Engineer: The target is an Alba-like domain-containing DNA/RNA-binding protein from the BOP clade.

Target sequence: MDRYQRVEKPRNETPIRENEIRITALGRMRNYIGYGMSLLEENGHDEITIKAMGRAINKTVMVAELIKRRVAGLHQNTSIESVGITDTWEPLEEGLVPLETTRHVSMITLTLSKEPLDTSSPGYQPPIPAEEVKPAFDYEHEGVALS

Starting minibinder: EDFDYDKYVLVAVLTYTYKPLDDDDKYEFEVKLYFKHKDKDDYKVVTVVYVIDDDDDDDVEVTVTVSDFSLR

A model of the two together, with the target as the first chain:
Amino acid sequence: MDRYQRVEKPRNETPIRENEIRITALGRMRNYIGYGMSLLEENGHDEITIKAMGRAINKTVMVAELIKRRVAGLHQNTSIESVGITDTWEPLEEGLVPLETTRHVSMITLTLSKEPLDTSSPGYQPPIPAEEVKPAFDYEHEGVALS
Amino acid sequence: EDFDYDKYVLVAVLTYTYKPLDDDDKYEFEVKLYFKHKDKDDYKVVTVVYVIDDDDDDDVEVTVTVSDFSLR
């Protein structure tokens, strides 16, 4: 495969919604947690979705758990699906033709909502007890607003 | 490791929360990811344990273990 180069073109996908967080294996949990809390508490969203694939899945579960410990009353639904990822390879030599390879990767979608979710869903989790929710977690960010 | 996410499909996620290890506001979370092999009746559990300091979310210890799981 040294005669091919993978094309760095994203698939045609739906735009990322304002209340959606996509987690990567390299991203820092603190940033995802802070962003999710801001969406729910500062930006007036009643619901956020957190998505990840492959080895980022466990991090996503952890981010959701930490957000639930900071924001009271969040219902959760966990949805799991298999998604196809098509890689396009362009040749580095004359006479070769482009190739496409497809692999399937598990994707998790975690919905955190202030409103009740479908409690009959297998992925439904009720809010954690209010006494387990912490009102503050290293949130001093006044300098971000006016620096 | 070395868990081959391309050969397995995620089928369930369970989470457990443990009491703080001491009074330093540390928490232990356990995530169990249940996977089924795409082609066989073969199951794996990926267990991920996080130790998190509530005051410093950059100080996270992560341990990953992969084990076999069978239905009987």

Analyst: Every structure and binding effect here comes from computation rather than measurement.

Engineer: Does changing the binder's threonine 15 to isoleucine, phenylalanine 29 to methionine and tyrosine 50 to valine favour predicted binding or disfavour it?

Analyst: It strongly disfavours it, so the starting design remains the reference. The variant has no reliable placement. Both lost rings sit on strands and touch target Met62, with Tyr50 also hydrogen-bonding to target Asn58, but no single cause can be isolated.

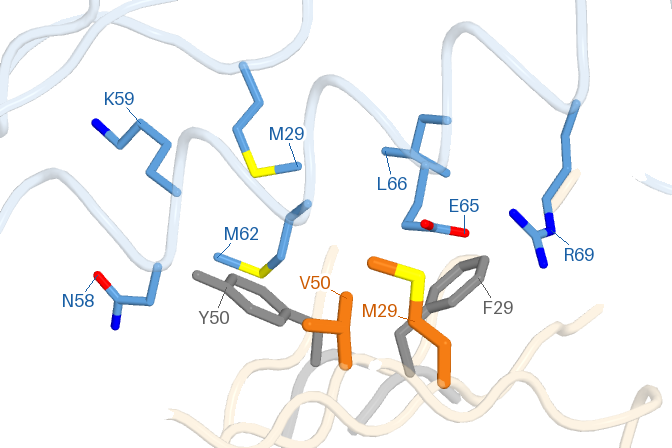
Tyrosine 50 to valine and phenylalanine 29 to methionine near target Asn58 and Met62, with old side chains gray, new ones orange and target residues blue. The close-ups each come from a single predicted structure, whose polar contacts are dashed; the text goes by what most predictions agree on, which may be fewer bonds.

Engineer: Is binding predicted to be better with valine 9 to leucine, valine 11 to leucine and threonine 17 to valine?

Analyst: Yes, better, and this becomes the reference. All three lie on the first strand and make only light contact. Leu9 extends its reach from target Ser106 to Ser82, His104 and Val105, and binder Thr15 settles against target Glu65. A snugger strand may explain the gain.

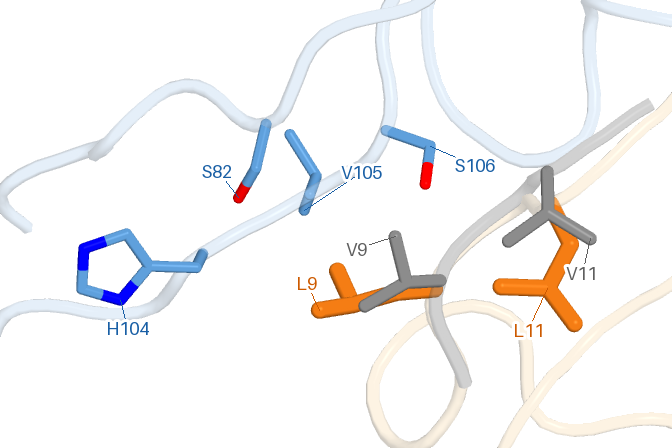
Valine 9 to leucine and valine 11 to leucine, with target Ser82, His104, Val105 and Ser106.

Engineer: Do valine 48 to isoleucine and aspartate 55 to asparagine strengthen or weaken the modelled complex?

Analyst: They weaken it. Ile48, on the third strand, keeps the contact with target Asn58, and loop position 55 has no lasting partner either way. Binder Asp6 loses its salt bridge to target Arg103, and binder Asp57 trades target Arg70 for Arg30, so the cost may be indirect.

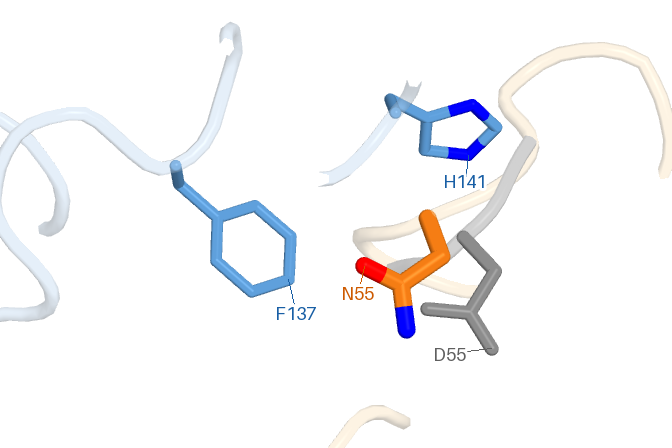
Aspartate 55 to asparagine, with target Phe137 and His141.

Engineer: With tyrosine 5 to leucine, leucine 10 to isoleucine and aspartate 58 to glutamate, would you expect a stronger or weaker binder?

Analyst: Weaker. Leu5 still meets target Gly54 and Arg55, and Ile10 keeps its backbone hydrogen bond to target Ser106. Glu58 holds target Arg30 but not Arg28, and the binder's bridges to Arg103 and Arg70 disappear. Poorer charge pairing is a plausible cause.

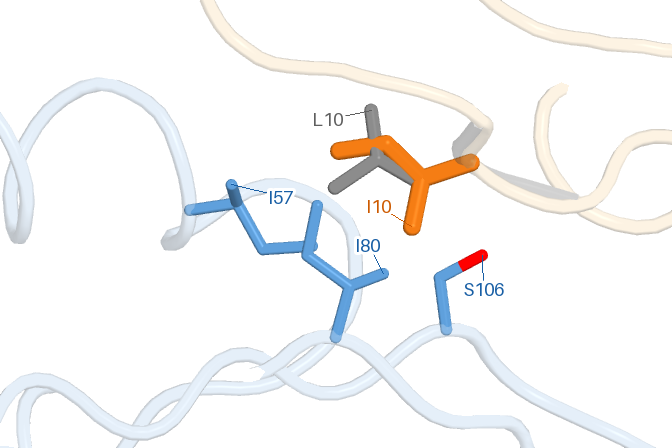
Leucine 10 to isoleucine beside target Ile57, Ile80 and Ser106.

Engineer: Is the variant with lysine 38 to arginine, tyrosine 50 to phenylalanine and aspartate 57 to glycine predicted to bind less well than the reference?

Analyst: Yes, less well. Arg38 preserves the hydrogen bond to the backbone of target His104. Phe50 lacks the hydroxyl that bonds to target Asn58, and Gly57 gives up a salt bridge to target Arg70. Either loss could matter.

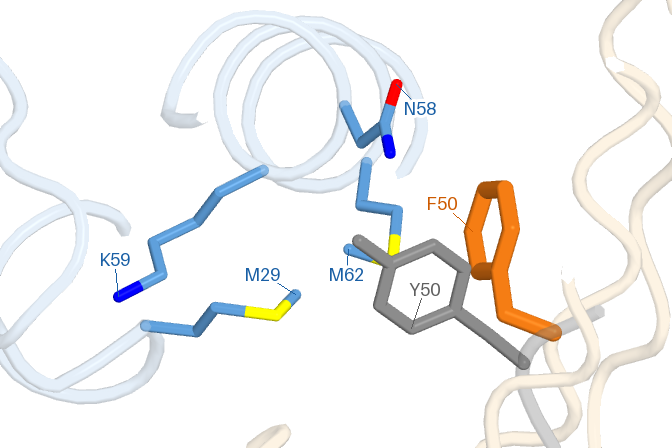
Tyrosine 50 to phenylalanine near target Asn58 and Met62.

Engineer: Are aspartate 24 to arginine and phenylalanine 29 to arginine predicted to strengthen or weaken binding?

Analyst: To weaken it. Loop position 24 stays clear of the target. On the second strand, Phe29 lies against target Met62, Glu65, Leu66 and Arg69. Arg29 keeps only Met62 and Arg69, and probably repels the latter.

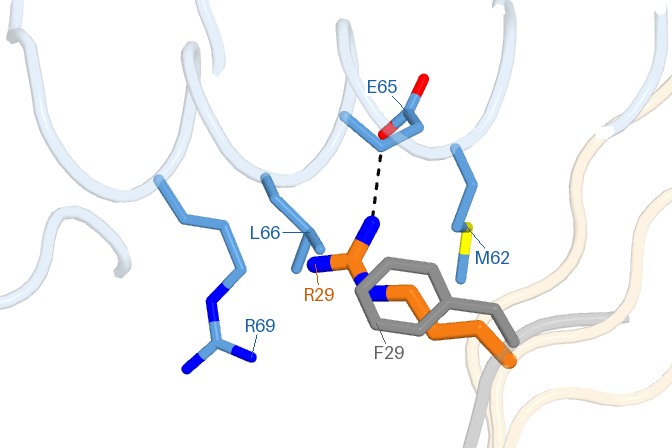
Phenylalanine 29 to arginine beside target Met62, Glu65, Leu66 and Arg69.

Engineer: Do leucine 9 to alanine, tyrosine 50 to phenylalanine and aspartate 55 to asparagine favour or disfavour computed binding?

Analyst: They disfavour it. Ala9 only grazes target Ser106, Phe50 again drops the bond to target Asn58, and binder Val31 leaves target Met62. Asn55 still has no partner. The small losses may add up.

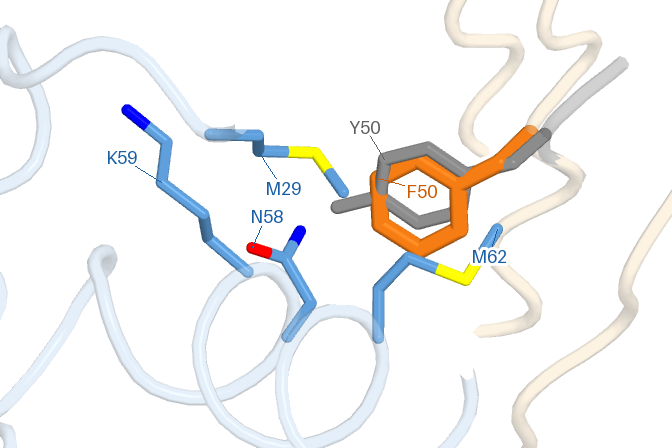
Tyrosine 50 to phenylalanine, with target Met29, Asn58, Lys59 and Met62.

Engineer: Should the binder bind better with phenylalanine 29 to leucine and valine 31 to tryptophan?

Analyst: No, the prediction is far worse, and the binder shifts. Leu29 retains only target Met62, while Trp31 keeps target Val61 but loses Met62. Shrinking one side chain and enlarging its strand neighbour probably spoils the fit against this helix.

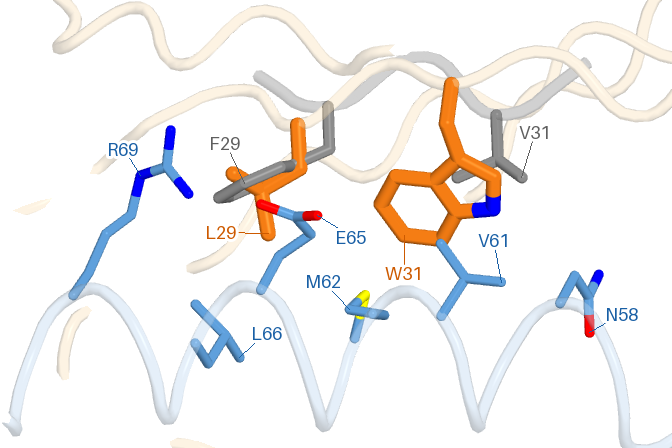
Phenylalanine 29 to leucine and valine 31 to tryptophan near target Val61, Met62 and Leu66.

Engineer: Do aspartate 6 to tyrosine and isoleucine 52 to valine strengthen or weaken the predicted complex?

Analyst: They strengthen it, and both carry forward. Loop residue Tyr6 replaces the salt bridge to target Arg103 with a hydrogen bond and rests against Arg103 and Val105. Val52 loosens its contact with target Leu66, so the ring's added surface seems the likelier benefit.

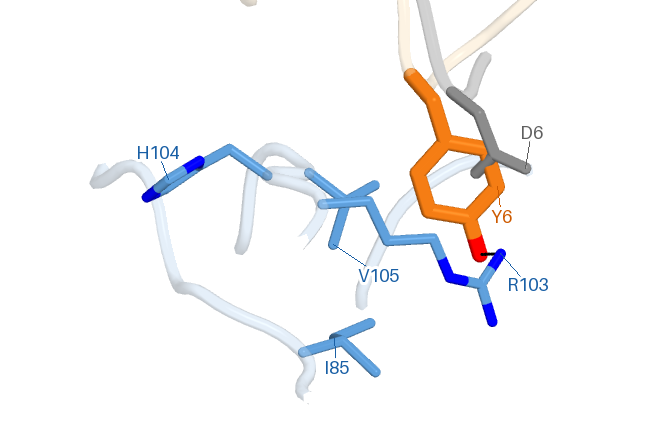
Aspartate 6 to tyrosine beside target Arg103 and Val105.

Engineer: Would you expect a stronger or weaker binder from valine 13 to tyrosine, threonine 15 to valine and aspartate 41 to asparagine?

Analyst: Stronger, making this the reference. Val13, on the first strand, touches only target Val61. Tyr13 adds target Thr78 and Ile108 and hydrogen-bonds to Gln76 and Gln125, so it appears to suit a greasy patch with a polar rim. Val15 stays against target Glu65, and Asn41 makes no steady contact.

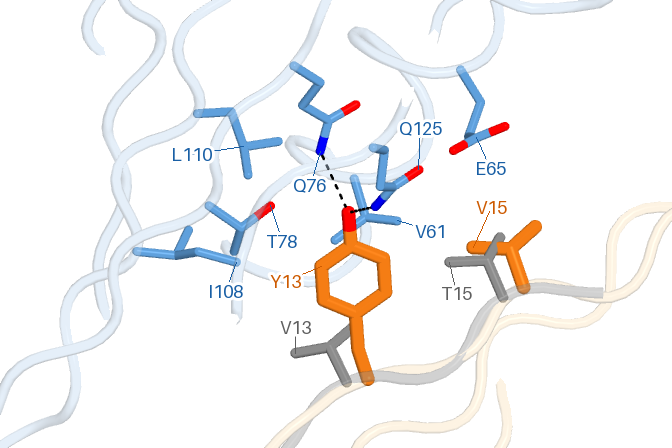
Valine 13 to tyrosine and threonine 15 to valine among target Val61, Glu65, Gln76, Thr78, Ile108 and Gln125.

Engineer: Is predicted binding poorer than the reference's with tyrosine 6 to isoleucine and valine 15 to arginine?

Analyst: Yes, much poorer. Ile6 loses target Arg103 and Val105 and merely brushes His104. Arg15 gains a salt bridge to target Glu65 and a hydrogen bond to Gln125, but sits near the positive Lys68 and Arg69, which may offset both.

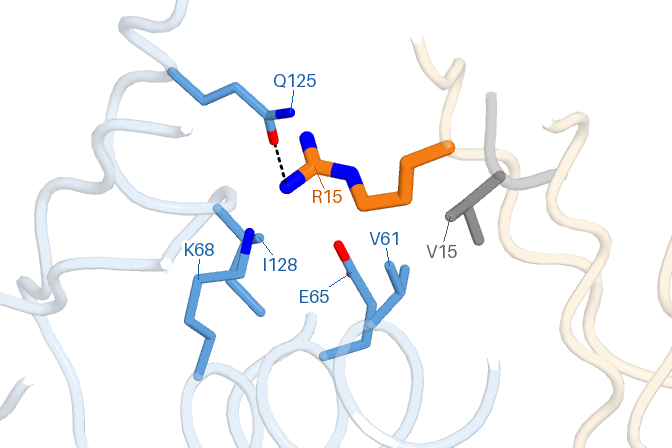
Valine 15 to arginine near target Glu65, Lys68 and Gln125.

Engineer: Are lysine 19 to leucine and aspartate 58 to alanine predicted to strengthen or weaken binding?

Analyst: To weaken it greatly. Leu19 removes a like charge near target Lys134, but Ala58 abandons target Arg28 and Arg30. The binder moves, and its Tyr5 and Tyr6 change partners. Asp58 may help anchor the loop.

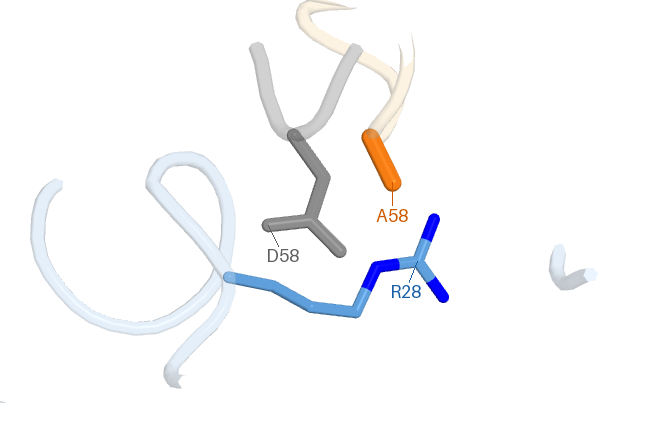
Aspartate 58 to alanine near target Arg28, with the old binder laid onto the new pose.

Engineer: Do tyrosine 6 to aspartate and tyrosine 13 to tryptophan favour or disfavour modelled binding?

Analyst: They strongly disfavour it. Asp6 regains its bridge to target Arg103 but loses Val105. Trp13 touches only target Thr78, without the bonds to Gln76 and Gln125. A larger ring apparently cannot stand in for tyrosine's shape and hydroxyl, though the substitutions may share the cost.

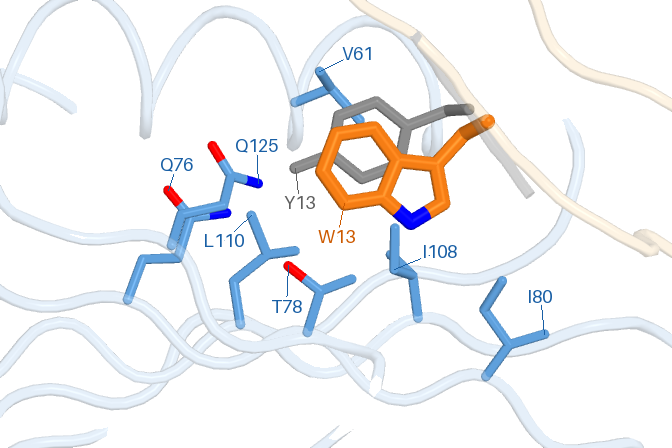
Tyrosine 13 to tryptophan among target Gln76, Thr78, Ile108 and Gln125.

Engineer: Is binding predicted to improve with tyrosine 27 to threonine, leucine 33 to glycine and aspartate 58 to serine?

Analyst: No, it is far worse, and no dependable complex emerges. In the reference, Tyr27 hydrogen-bonds to target Lys134, Leu33 covers target Ile57 and Asn58, and Asp58 pairs with target Arg28. All are replaced together, and glycine may also destabilise the second strand.

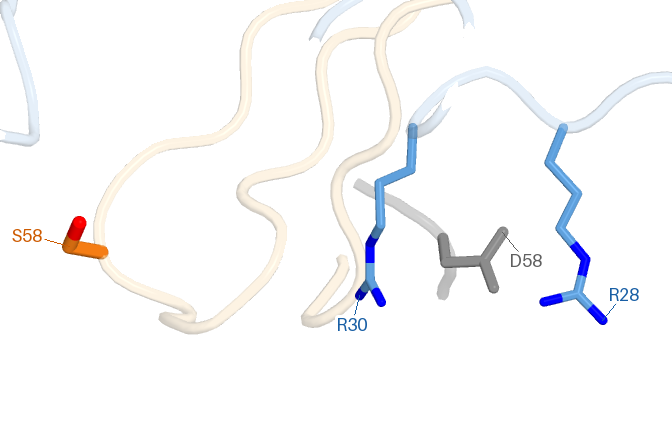
Aspartate 58 to serine near target Arg28 and Arg30, with the variant laid onto the earlier design's pose.

Engineer: Do tyrosine 50 to serine, aspartate 57 to phenylalanine and valine 62 to glutamate strengthen or weaken the computed complex?

Analyst: They strengthen it, giving a new reference. Phe57 trades a salt bridge for broad contact with target Met29, Arg30, Ile33, Leu66 and Arg70, suggesting this patch welcomes a hydrophobic ring. Glu62, on the fourth strand, just reaches target Asn58. Ser50 keeps target Met62 without bonding to Asn58, so that bond is dispensable here.

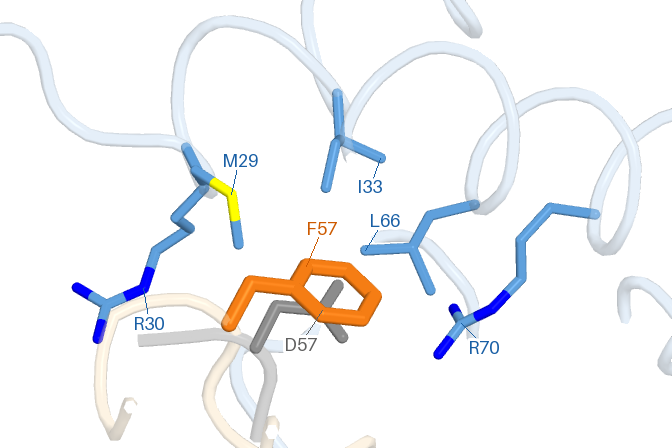
Aspartate 57 to phenylalanine among target Met29, Arg30, Ile33, Leu66 and Arg70.

Engineer: With alanine 12 to serine, lysine 19 to tyrosine and leucine 33 to tyrosine, is the expected binder stronger or weaker?

Analyst: Weaker. Ser12 still skims target Ile80, Tyr19 reaches target Ala136 and Phe137, and Tyr33 swaps target Ile57 for a hydrogen bond to Asn58. Losses elsewhere may outweigh the gains, including the bonds from binder Tyr13 to target Gln125 and binder Asp54 to target Arg70.

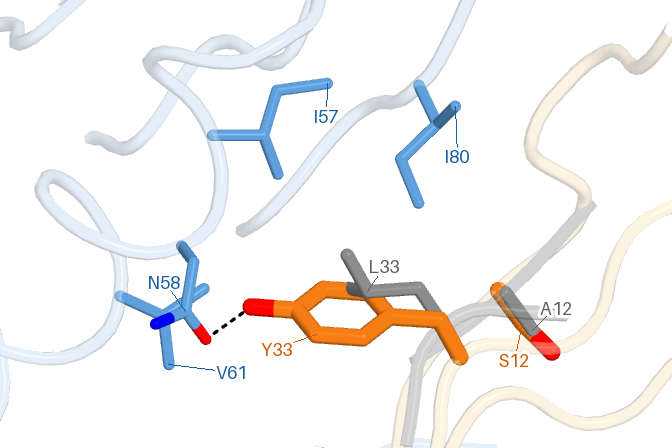
Leucine 33 to tyrosine and alanine 12 to serine, with target Ile57, Asn58 and Ile80.

Engineer: Is the variant with tyrosine 16 to lysine, aspartate 25 to asparagine and valine 48 to isoleucine predicted to bind less well?

Analyst: No, about as well, and the reference stays. Positions 16 and 25 have no steady target partners, and Ile48 meets target Asn58 as valine does. Binder Asp58 loses its bridge to target Arg30 without evident cost.

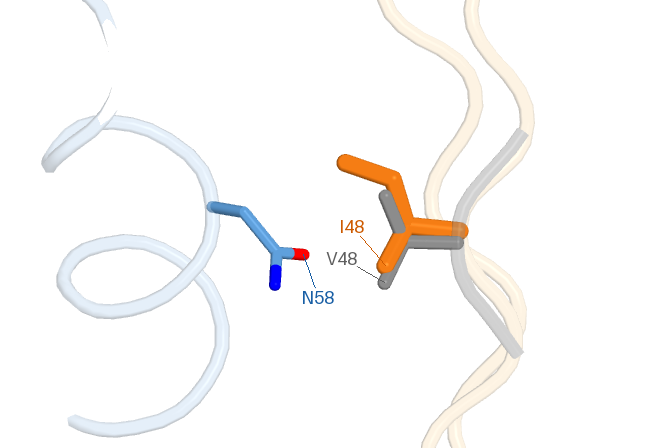
Valine 48 to isoleucine beside target Asn58.

Engineer: Are lysine 19 to tyrosine, leucine 33 to tyrosine and aspartate 59 to valine predicted to strengthen or weaken binding?

Analyst: Neither; it stays about the same, and none is kept. Tyr33 now retains target Ile57 while adding Asn58 and Val61. Tyr19 grazes target Lys134, and Val59 target Met29 and Met62. But binder Tyr13 loses target Gln125 and binder Phe57 loses target Met29, perhaps cancelling the gains.

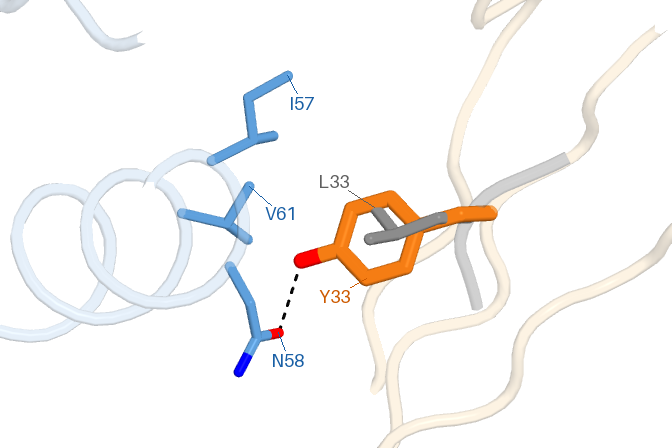
Leucine 33 to tyrosine beside target Ile57, Asn58 and Val61.

Engineer: Which design is best overall?

Analyst: The one from step 15, which also carries the substitutions of steps 2, 9 and 10. It is predicted to bind far better than the start: EDFDYYKYLLLAYLVYVYKPLDDDDKYEFEVKLYFKHKDKNDYKVVTVVSVVDDDDFDDVEETVTVSDFSLR

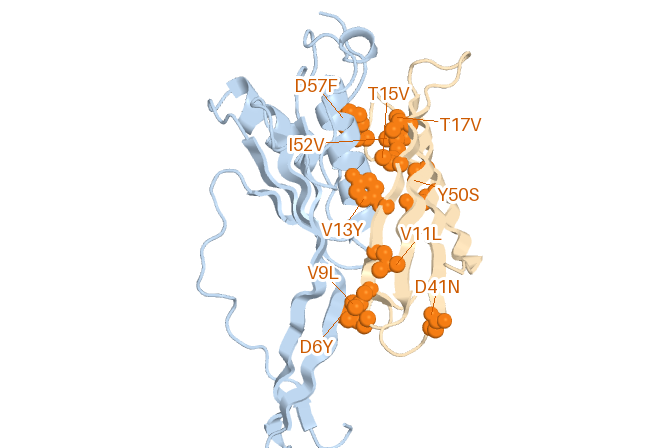
The final complex, with the target pale blue, the binder pale orange and side chains that differ from the start as orange spheres.

Engineer: What does this target want from a binder?

Analyst: The predictions favour hydrophobic strand residues against the target helix spanning Ile57 to Arg69, notably binder Phe29, Val31 and Leu33. Binder Leu10 adds a backbone bond to target Ser106. They also favour rings at three binder positions: tyrosine at 6 against target Arg103 and Val105, tyrosine at 13 reaching target Gln76 and Gln125, and phenylalanine at 57 between target Met29, Ile33 and Leu66. Nearby, binder Asp54, Asp56 and Asp58 complement the target's positive Arg30, Arg70 and Lys134.

Variants fare worse with arginine at binder position 15 or 29, near target Arg69, with tryptophan at 13 or 31, or with Phe29 or Asp58 replaced. Since every step combines substitutions, these preferences for individual positions remain inferences.